# Editing a minibinder against an ArsC family protein

Target, an ArsC family protein: MQPPTAKELSAWQKQSGLPLKRYFNTSGLQYRALGLKERLPEMTEREQLELLAADGMLVKRPILVTDTAVLVGFRETEWEGML

Starting binder: HVTYRFTLGNLTLIVPREGEPVLPRTPEEAVELLVPAILEGSEDEGIDEAALRRWLSRFMNDFFANPGDSRIEISQ

Structure prediction before any mutation:
């Protein structure tokens, strides 16, 4: 019900302007186990969104959604300005 | 796994986390709950843990101090 859905991820990607790869937890065990470094270039955007929605542990942590921006992954200078 | 959503006013912090659902009851509990999950999910980013703890503490202090403007959702 409440893991990031493909719809939410797609909307966040559009709002953030970031490439979809930035939403993947590239240091995660599941990312490596699935060989996604080699597979992602061959996957469509729809396939990538559905993969992220199916396994929340593939999703980069944390995400901050605001009225004006979606930030993916903690970056002190960027995130400090949102408080 | 579970996904945490902490909403404070117009800000929503989202953290997927491995493990059982746990409802944090204090800012300190929330920070200690989330920091390990965030560091694991961002190893290739080189996150400054002290900076993360400062940011999360500010967010969570405000979150818990403003219950009328705060909402937590924990989902599987």
């Amino acid at each position: 019900m409440q893991p990031p859905t493909a719809k939410e991820l797609s909307a966040w990607q559009k709002q953030s302007g970031l490439p979809l790869k930035r939403y993947f937890n590239t240091s995660g065990l599941q990312y490596r186990a699935l060989g996604l470094k080699e597979r992602l270039p061959e996957m469509t955007e729809r396939e990538q969104l559905e993969l992220l929605a199916a396994d929340g542990m593939l999703v980069k942590r944390p995400i901050l959604v605001t009225d004006t921006a979606v930030l993916v992954g903690f970056r002190e200078t960027e995130w400090e300005g949102m408080l | 796994h579970v996904t945490y959503r902490f909403t404070l006013g117009n800000l929503t912090l989202i953290v997927p986390r491995e493990g059982e659902p746990v409802l944090p009851r204090t800012p300190e509990e929330a920070v200690e709950l989330l920091v390990p999950a965030i560091l694991e999910g961002s190893e290739d980013e080189g996150i400054d843990e002290a900076a993360l703890r400062r940011w999360l503490s500010r967010f969570m202090n405000d979150f818990f101090a403003n219950p009328g403007d705060s909402r937590i959702e924990i989902s599987q």

All structures and binding outcomes here are computed predictions, and none comes from an assay.

## L11K, I38V and E40A

Problem: What happens to binding when the binder carries L11K, I38V and E40A?

Solution: Binding is predicted to stay level, so the starting binder remains the parent sequence, on which further edits are made. In the binder's second strand, K11 keeps leucine's contact with target T66 and also reaches L83. Binder V38 rests on target P62 as isoleucine does, and position 40 only grazes the target either way.

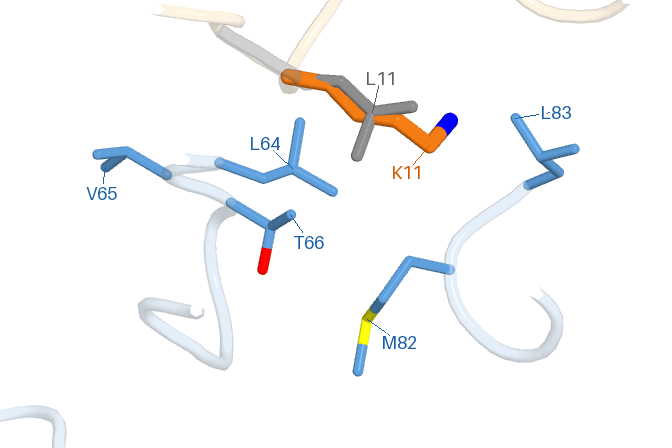
L11K beside target T66 and L83, with the old side chain gray, the new one orange and target residues blue. These views use one predicted model apiece and draw its polar contacts as dashes; the text follows the consensus of the predictions, so the two can differ.

## P16I, I38V and G68E

Problem: True or false: P16I, I38V and G68E make this a weaker binder.

Solution: False, it is predicted to become far stronger, and this candidate becomes the parent sequence. In the second strand, binder P16 lies against target R61. Isoleucine keeps the backbone hydrogen bond to that residue while settling against target P4, G56 and V59. Binder V38 still meets target P62, and position 68 makes no lasting contact. The new hydrophobic packing is the likeliest cause, though the edits arrive together.

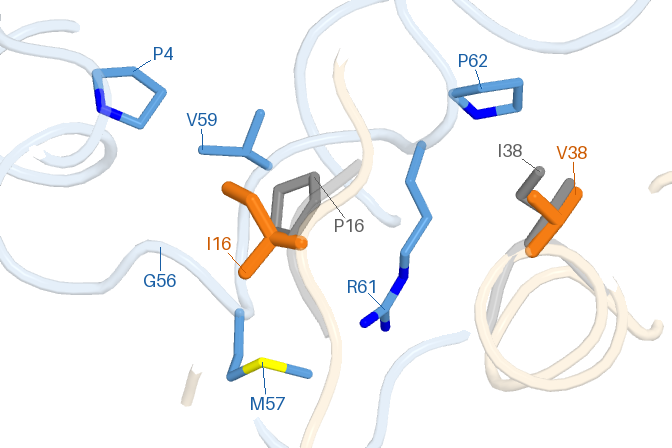
P16I and I38V with target P4, G56, V59, R61 and P62.

## N10D

Problem: Does N10D impair binding to the target?

Solution: No; predicted binding is left intact, and the parent sequence stays. Both asparagine and aspartate in this binder loop touch target D67. Aspartate brings like charges together, but an exposed loop may let water soften the repulsion.

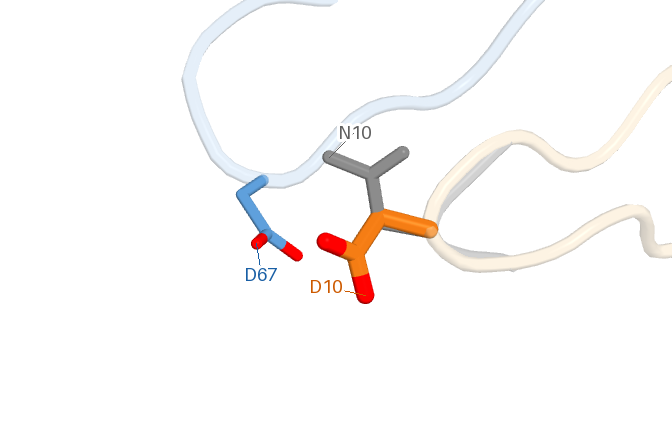
N10D next to target D67.

## A37G, D44G and A51G

Problem: What happens to binding with A37G, D44G and A51G?

Solution: Binding is predicted to deteriorate, so the edits are dropped. Binder position 37 loses its backbone hydrogen bond to target R61, loop position 44 lets go of target S27, and position 51 now only brushes target F74 and E76. Glycine may also loosen the binder helices that hold positions 37 and 51. No single edit can be blamed.

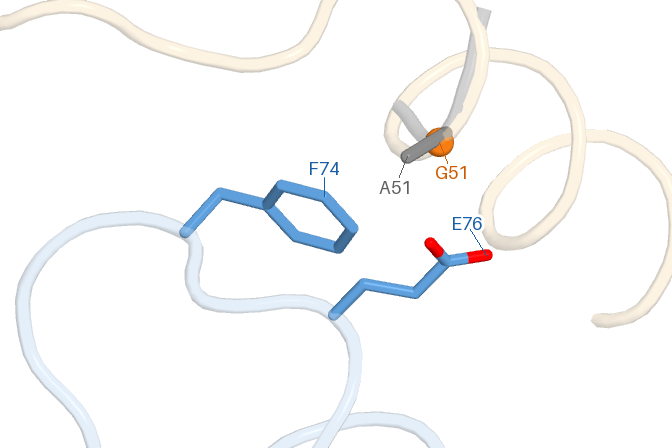
A51G facing target F74 and E76.

## I14M, F59Y and E73H

Problem: True or false: I14M, F59Y and E73H weaken the binder.

Solution: False; its computed binding barely shifts, and the parent sequence stands. Binder M14 keeps the backbone pairing with target I63 and the packing on W12, trading target V65 for P4. Binder Y59 sits more loosely on target L83 than phenylalanine, and position 73 loses target M1. Methionine seems an adequate hydrophobic substitute in the strand.

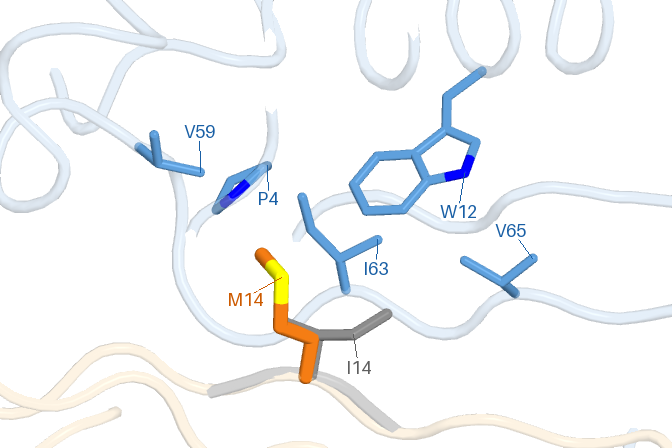
I14M among target P4, W12, I63 and V65.

## I16Q, G41D and W55H

Problem: Do I16Q, G41D and W55H impair binding?

Solution: Yes, predicted binding is impaired, and the candidate is set aside. Polar Q16 gives up target P4 and G56. In the binder's second helix, the smaller H55 loses tryptophan's contacts with target L64 and L83 and its hydrogen bond to the target W79 backbone. Binder D41 gains salt bridges to target K60 and R61, which apparently cannot repay the lost hydrophobic packing.

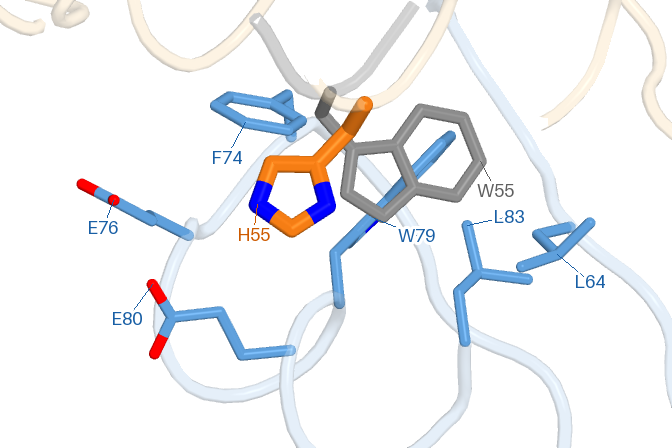
W55H among target L64, F74, W79, E80 and L83.

## L13F, L52D and R54I

Problem: What happens to binding when the binder carries L13F, L52D and R54I?

Solution: Binding is expected to weaken, so the parent sequence stays. Binder F13 keeps target L64 and W79 and adds P62. However, D52 replaces leucine with a charge against target F74, and I54 cannot form arginine's salt bridge to target E76. Either helix edit, or crowding by the larger ring in the strand, could be responsible.

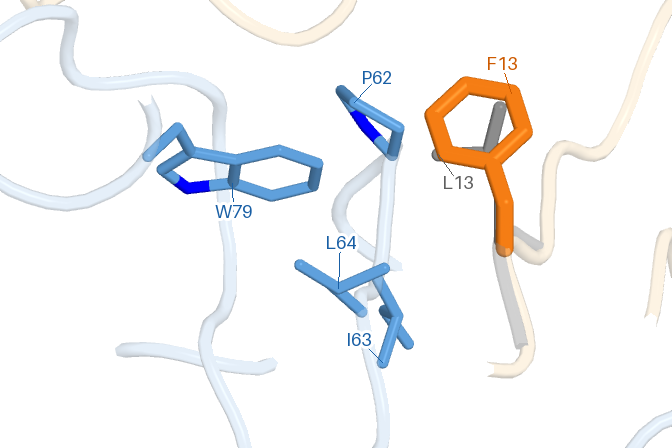
L13F with target P62, L64 and W79.

## R58L

Problem: True or false: R58L makes this a weaker binder.

Solution: False; modelled binding hardly moves, and the edit is not kept. Either side chain leans from the binder's second helix onto target L83, suggesting that this contact uses arginine's hydrocarbon stem more than its charge.

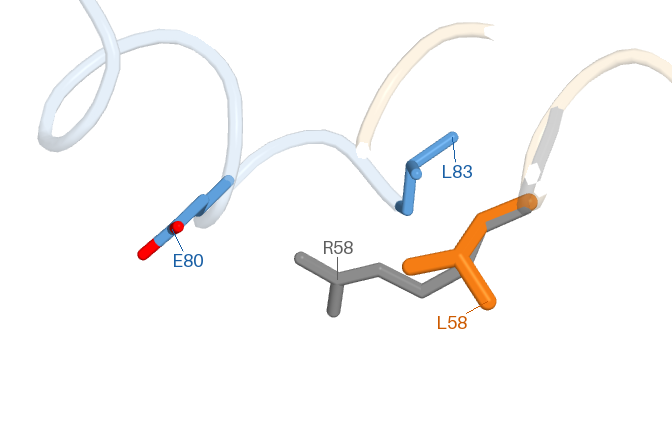
R58L near target E80 and L83.

## I16Y

Problem: Does I16Y impair binding to the target?

Solution: Yes, predicted binding is severely impaired, and isoleucine stays. Tyrosine retains target P4, V59 and the backbone hydrogen bond to R61, but loses G56. Nearby, binder L13 and I14 lose their packing on target L64 and I63, respectively. The ring is probably too bulky for the site and unsettles the strand.

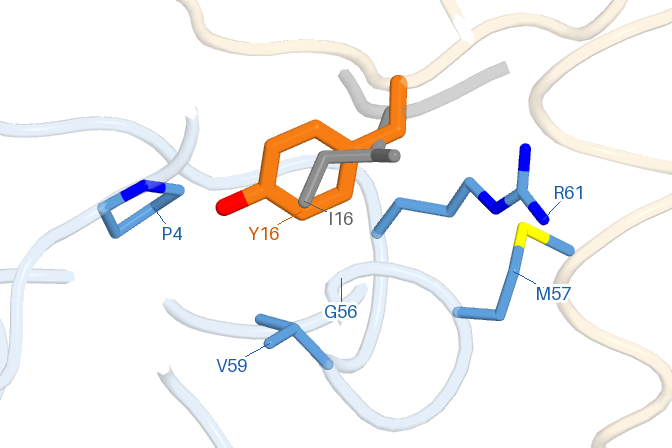
I16Y among target P4, G56, V59 and R61.

## E18R, G41S and L52R

Problem: What happens to binding with E18R, G41S and L52R?

Solution: Binding is predicted to hold level, and none of the edits is carried forward. Binder R18 still touches target M57, and R52 still touches target F74, perhaps because its long stem can stand in for leucine. Binder loop position 41 swaps a hydrogen bond to target S27 for bonds to N25 and the R61 backbone, seemingly an even exchange.

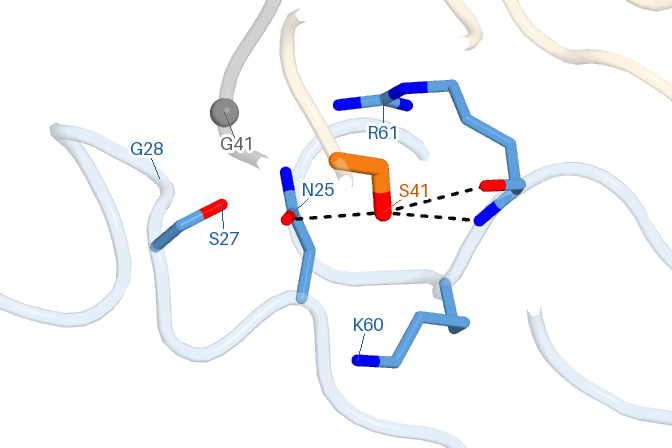
G41S with target N25, S27, K60 and R61.

## I16R

Problem: True or false: I16R weakens the binder.

Solution: True, it is predicted to become far weaker, and the edit is discarded. Arginine hydrogen-bonds to the backbone of target G56 but abandons target P4 and V59. It also lies against target R61, another positive residue. A long, charged side chain appears poorly suited to this largely nonpolar patch.

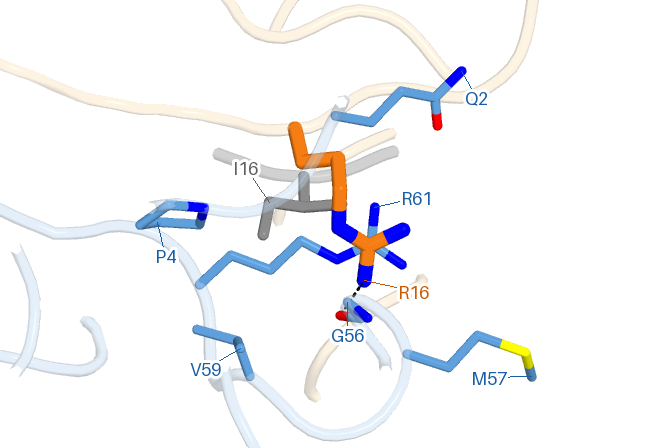
I16R beside target P4, G56, V59 and R61.

## S42N

Problem: Does S42N impair binding?

Solution: No; computed binding is about the same, and the parent sequence is unchanged. Binder S42 only skims the target, whereas asparagine reaches the backbone of target R61 with a hydrogen bond. In a loop, that bond may merely replace one with water.

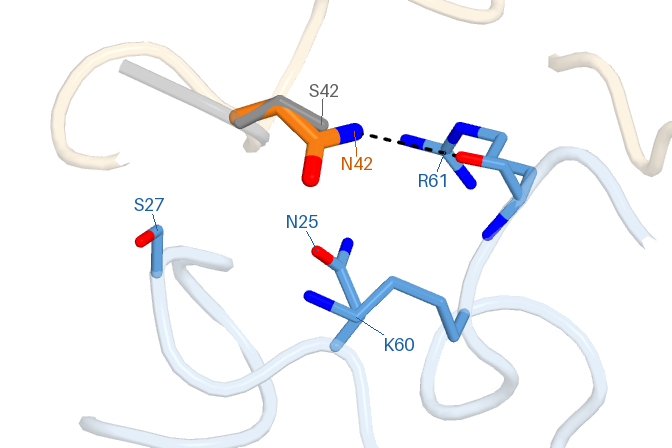
S42N near target S27 and R61.

## N10R

Problem: What happens to binding when the binder carries N10R?

Solution: Binding is expected to stay level, so asparagine remains. Arginine keeps the contact with target D67 and adds a salt bridge. Since aspartate also makes little difference here, charge at this binder position seems unimportant.

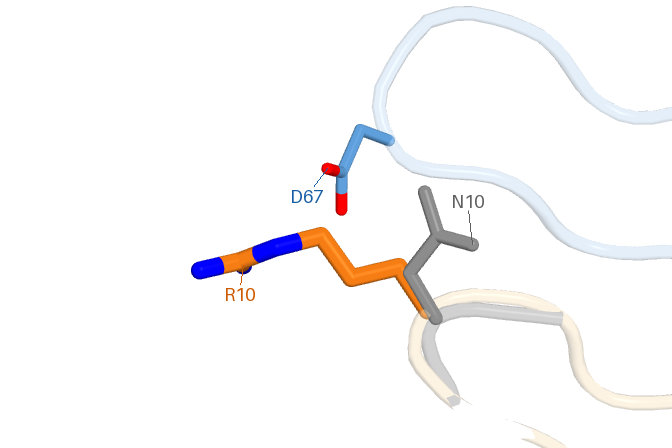
N10R next to target D67.

## H1S

Problem: True or false: H1S makes this a weaker binder.

Solution: False, it is predicted to become stronger, and this candidate becomes the parent sequence. At the binder's N terminus, histidine touches target G56 and M57, while serine touches only M57. Binder T3 gains a contact with target P3. The smaller residue may let the first strand settle closer, though the contacts explain the gain only in part.

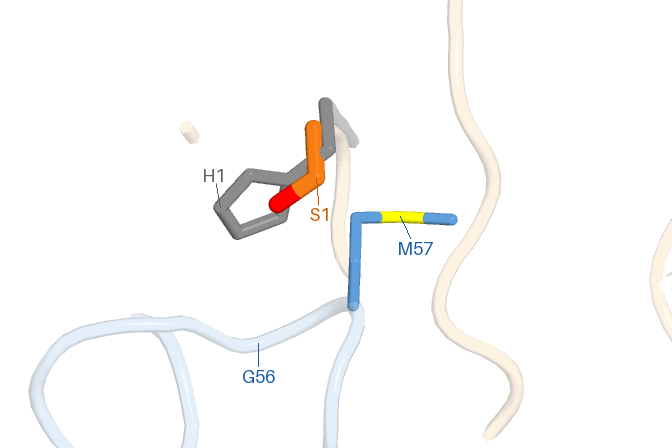
H1S beside target G56 and M57.

## I14V, E40R and D44E

Problem: Do I14V, E40R and D44E impair binding?

Solution: No; predicted binding is left intact, and the parent sequence stays. The shorter V14 loses packing on target I63 but keeps the backbone pairing and target W12. A backbone hydrogen bond to target R61 appears at binder R40 and disappears at I16. Binder position 44 trades its hydrogen bond to target S27 for a salt bridge with R32. Gains and losses may cancel.

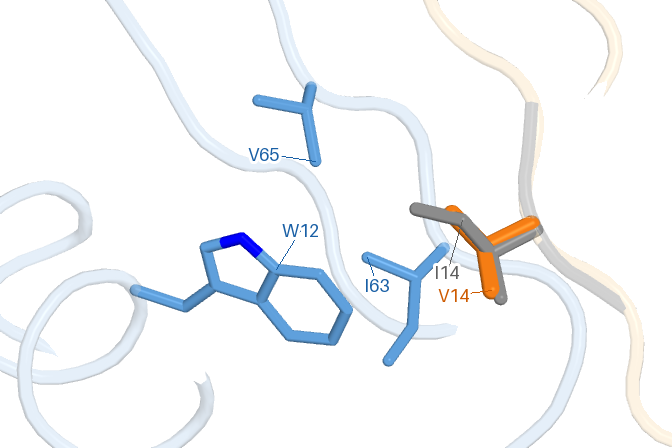
I14V with target W12, I63 and V65.

## I16P, E40A and F63Y

Problem: What happens to binding with I16P, E40A and F63Y?

Solution: Binding is predicted to deteriorate sharply, and the edits are dropped. Restoring proline at binder position 16 forfeits target P4, G56 and the backbone hydrogen bond to R61. Binder position 40 scarcely meets the target and position 63 has no lasting contact, so proline is the likeliest cause, in line with the other replacements of I16.

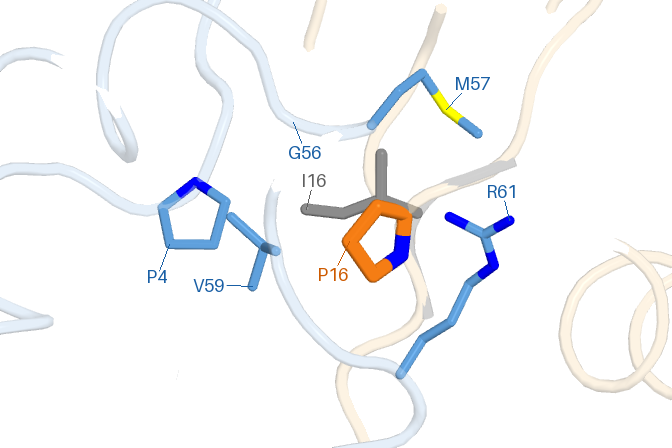
I16P among target P4, G56, V59 and R61.

## What this target wants from a binder

The best design carries H1S, P16I, I38V and G68E and is predicted to bind far better than the starting binder, with a confidently modelled interface.

Final binder: SVTYRFTLGNLTLIVIREGEPVLPRTPEEAVELLVPAVLEGSEDEGIDEAALRRWLSRFMNDFFANPEDSRIEISQ

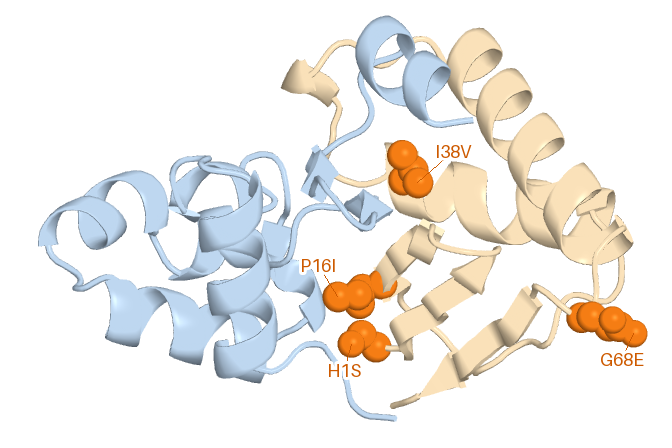
The final complex, with the target pale blue, the binder pale orange and side chains that differ from the start as orange spheres.

The predictions favor a binder strand whose T12 and I14 pair with the backbone of target V65 and I63, with hydrophobic side chains at binder positions 13, 14 and 16. Position 14 appears to accept methionine or valine. Position 16 is the most selective: of the residues tried, only isoleucine meets target P4, G56 and V59 together. Tyrosine and arginine there are strongly disfavored, and candidates with proline or glutamine also fall behind. At binder position 1, small serine is preferred to histidine.

On the binder's second helix, the predictions favor keeping W55 against target L64, F74, W79 and L83, supported by A51, L52 and the salt bridge from R54 to target E76, although this evidence comes from combined edits. With the same caution, they argue against glycine at helical contacts and aspartate at position 52. Extra polar bonds from binder loop positions 10 and 42 bring little predicted benefit.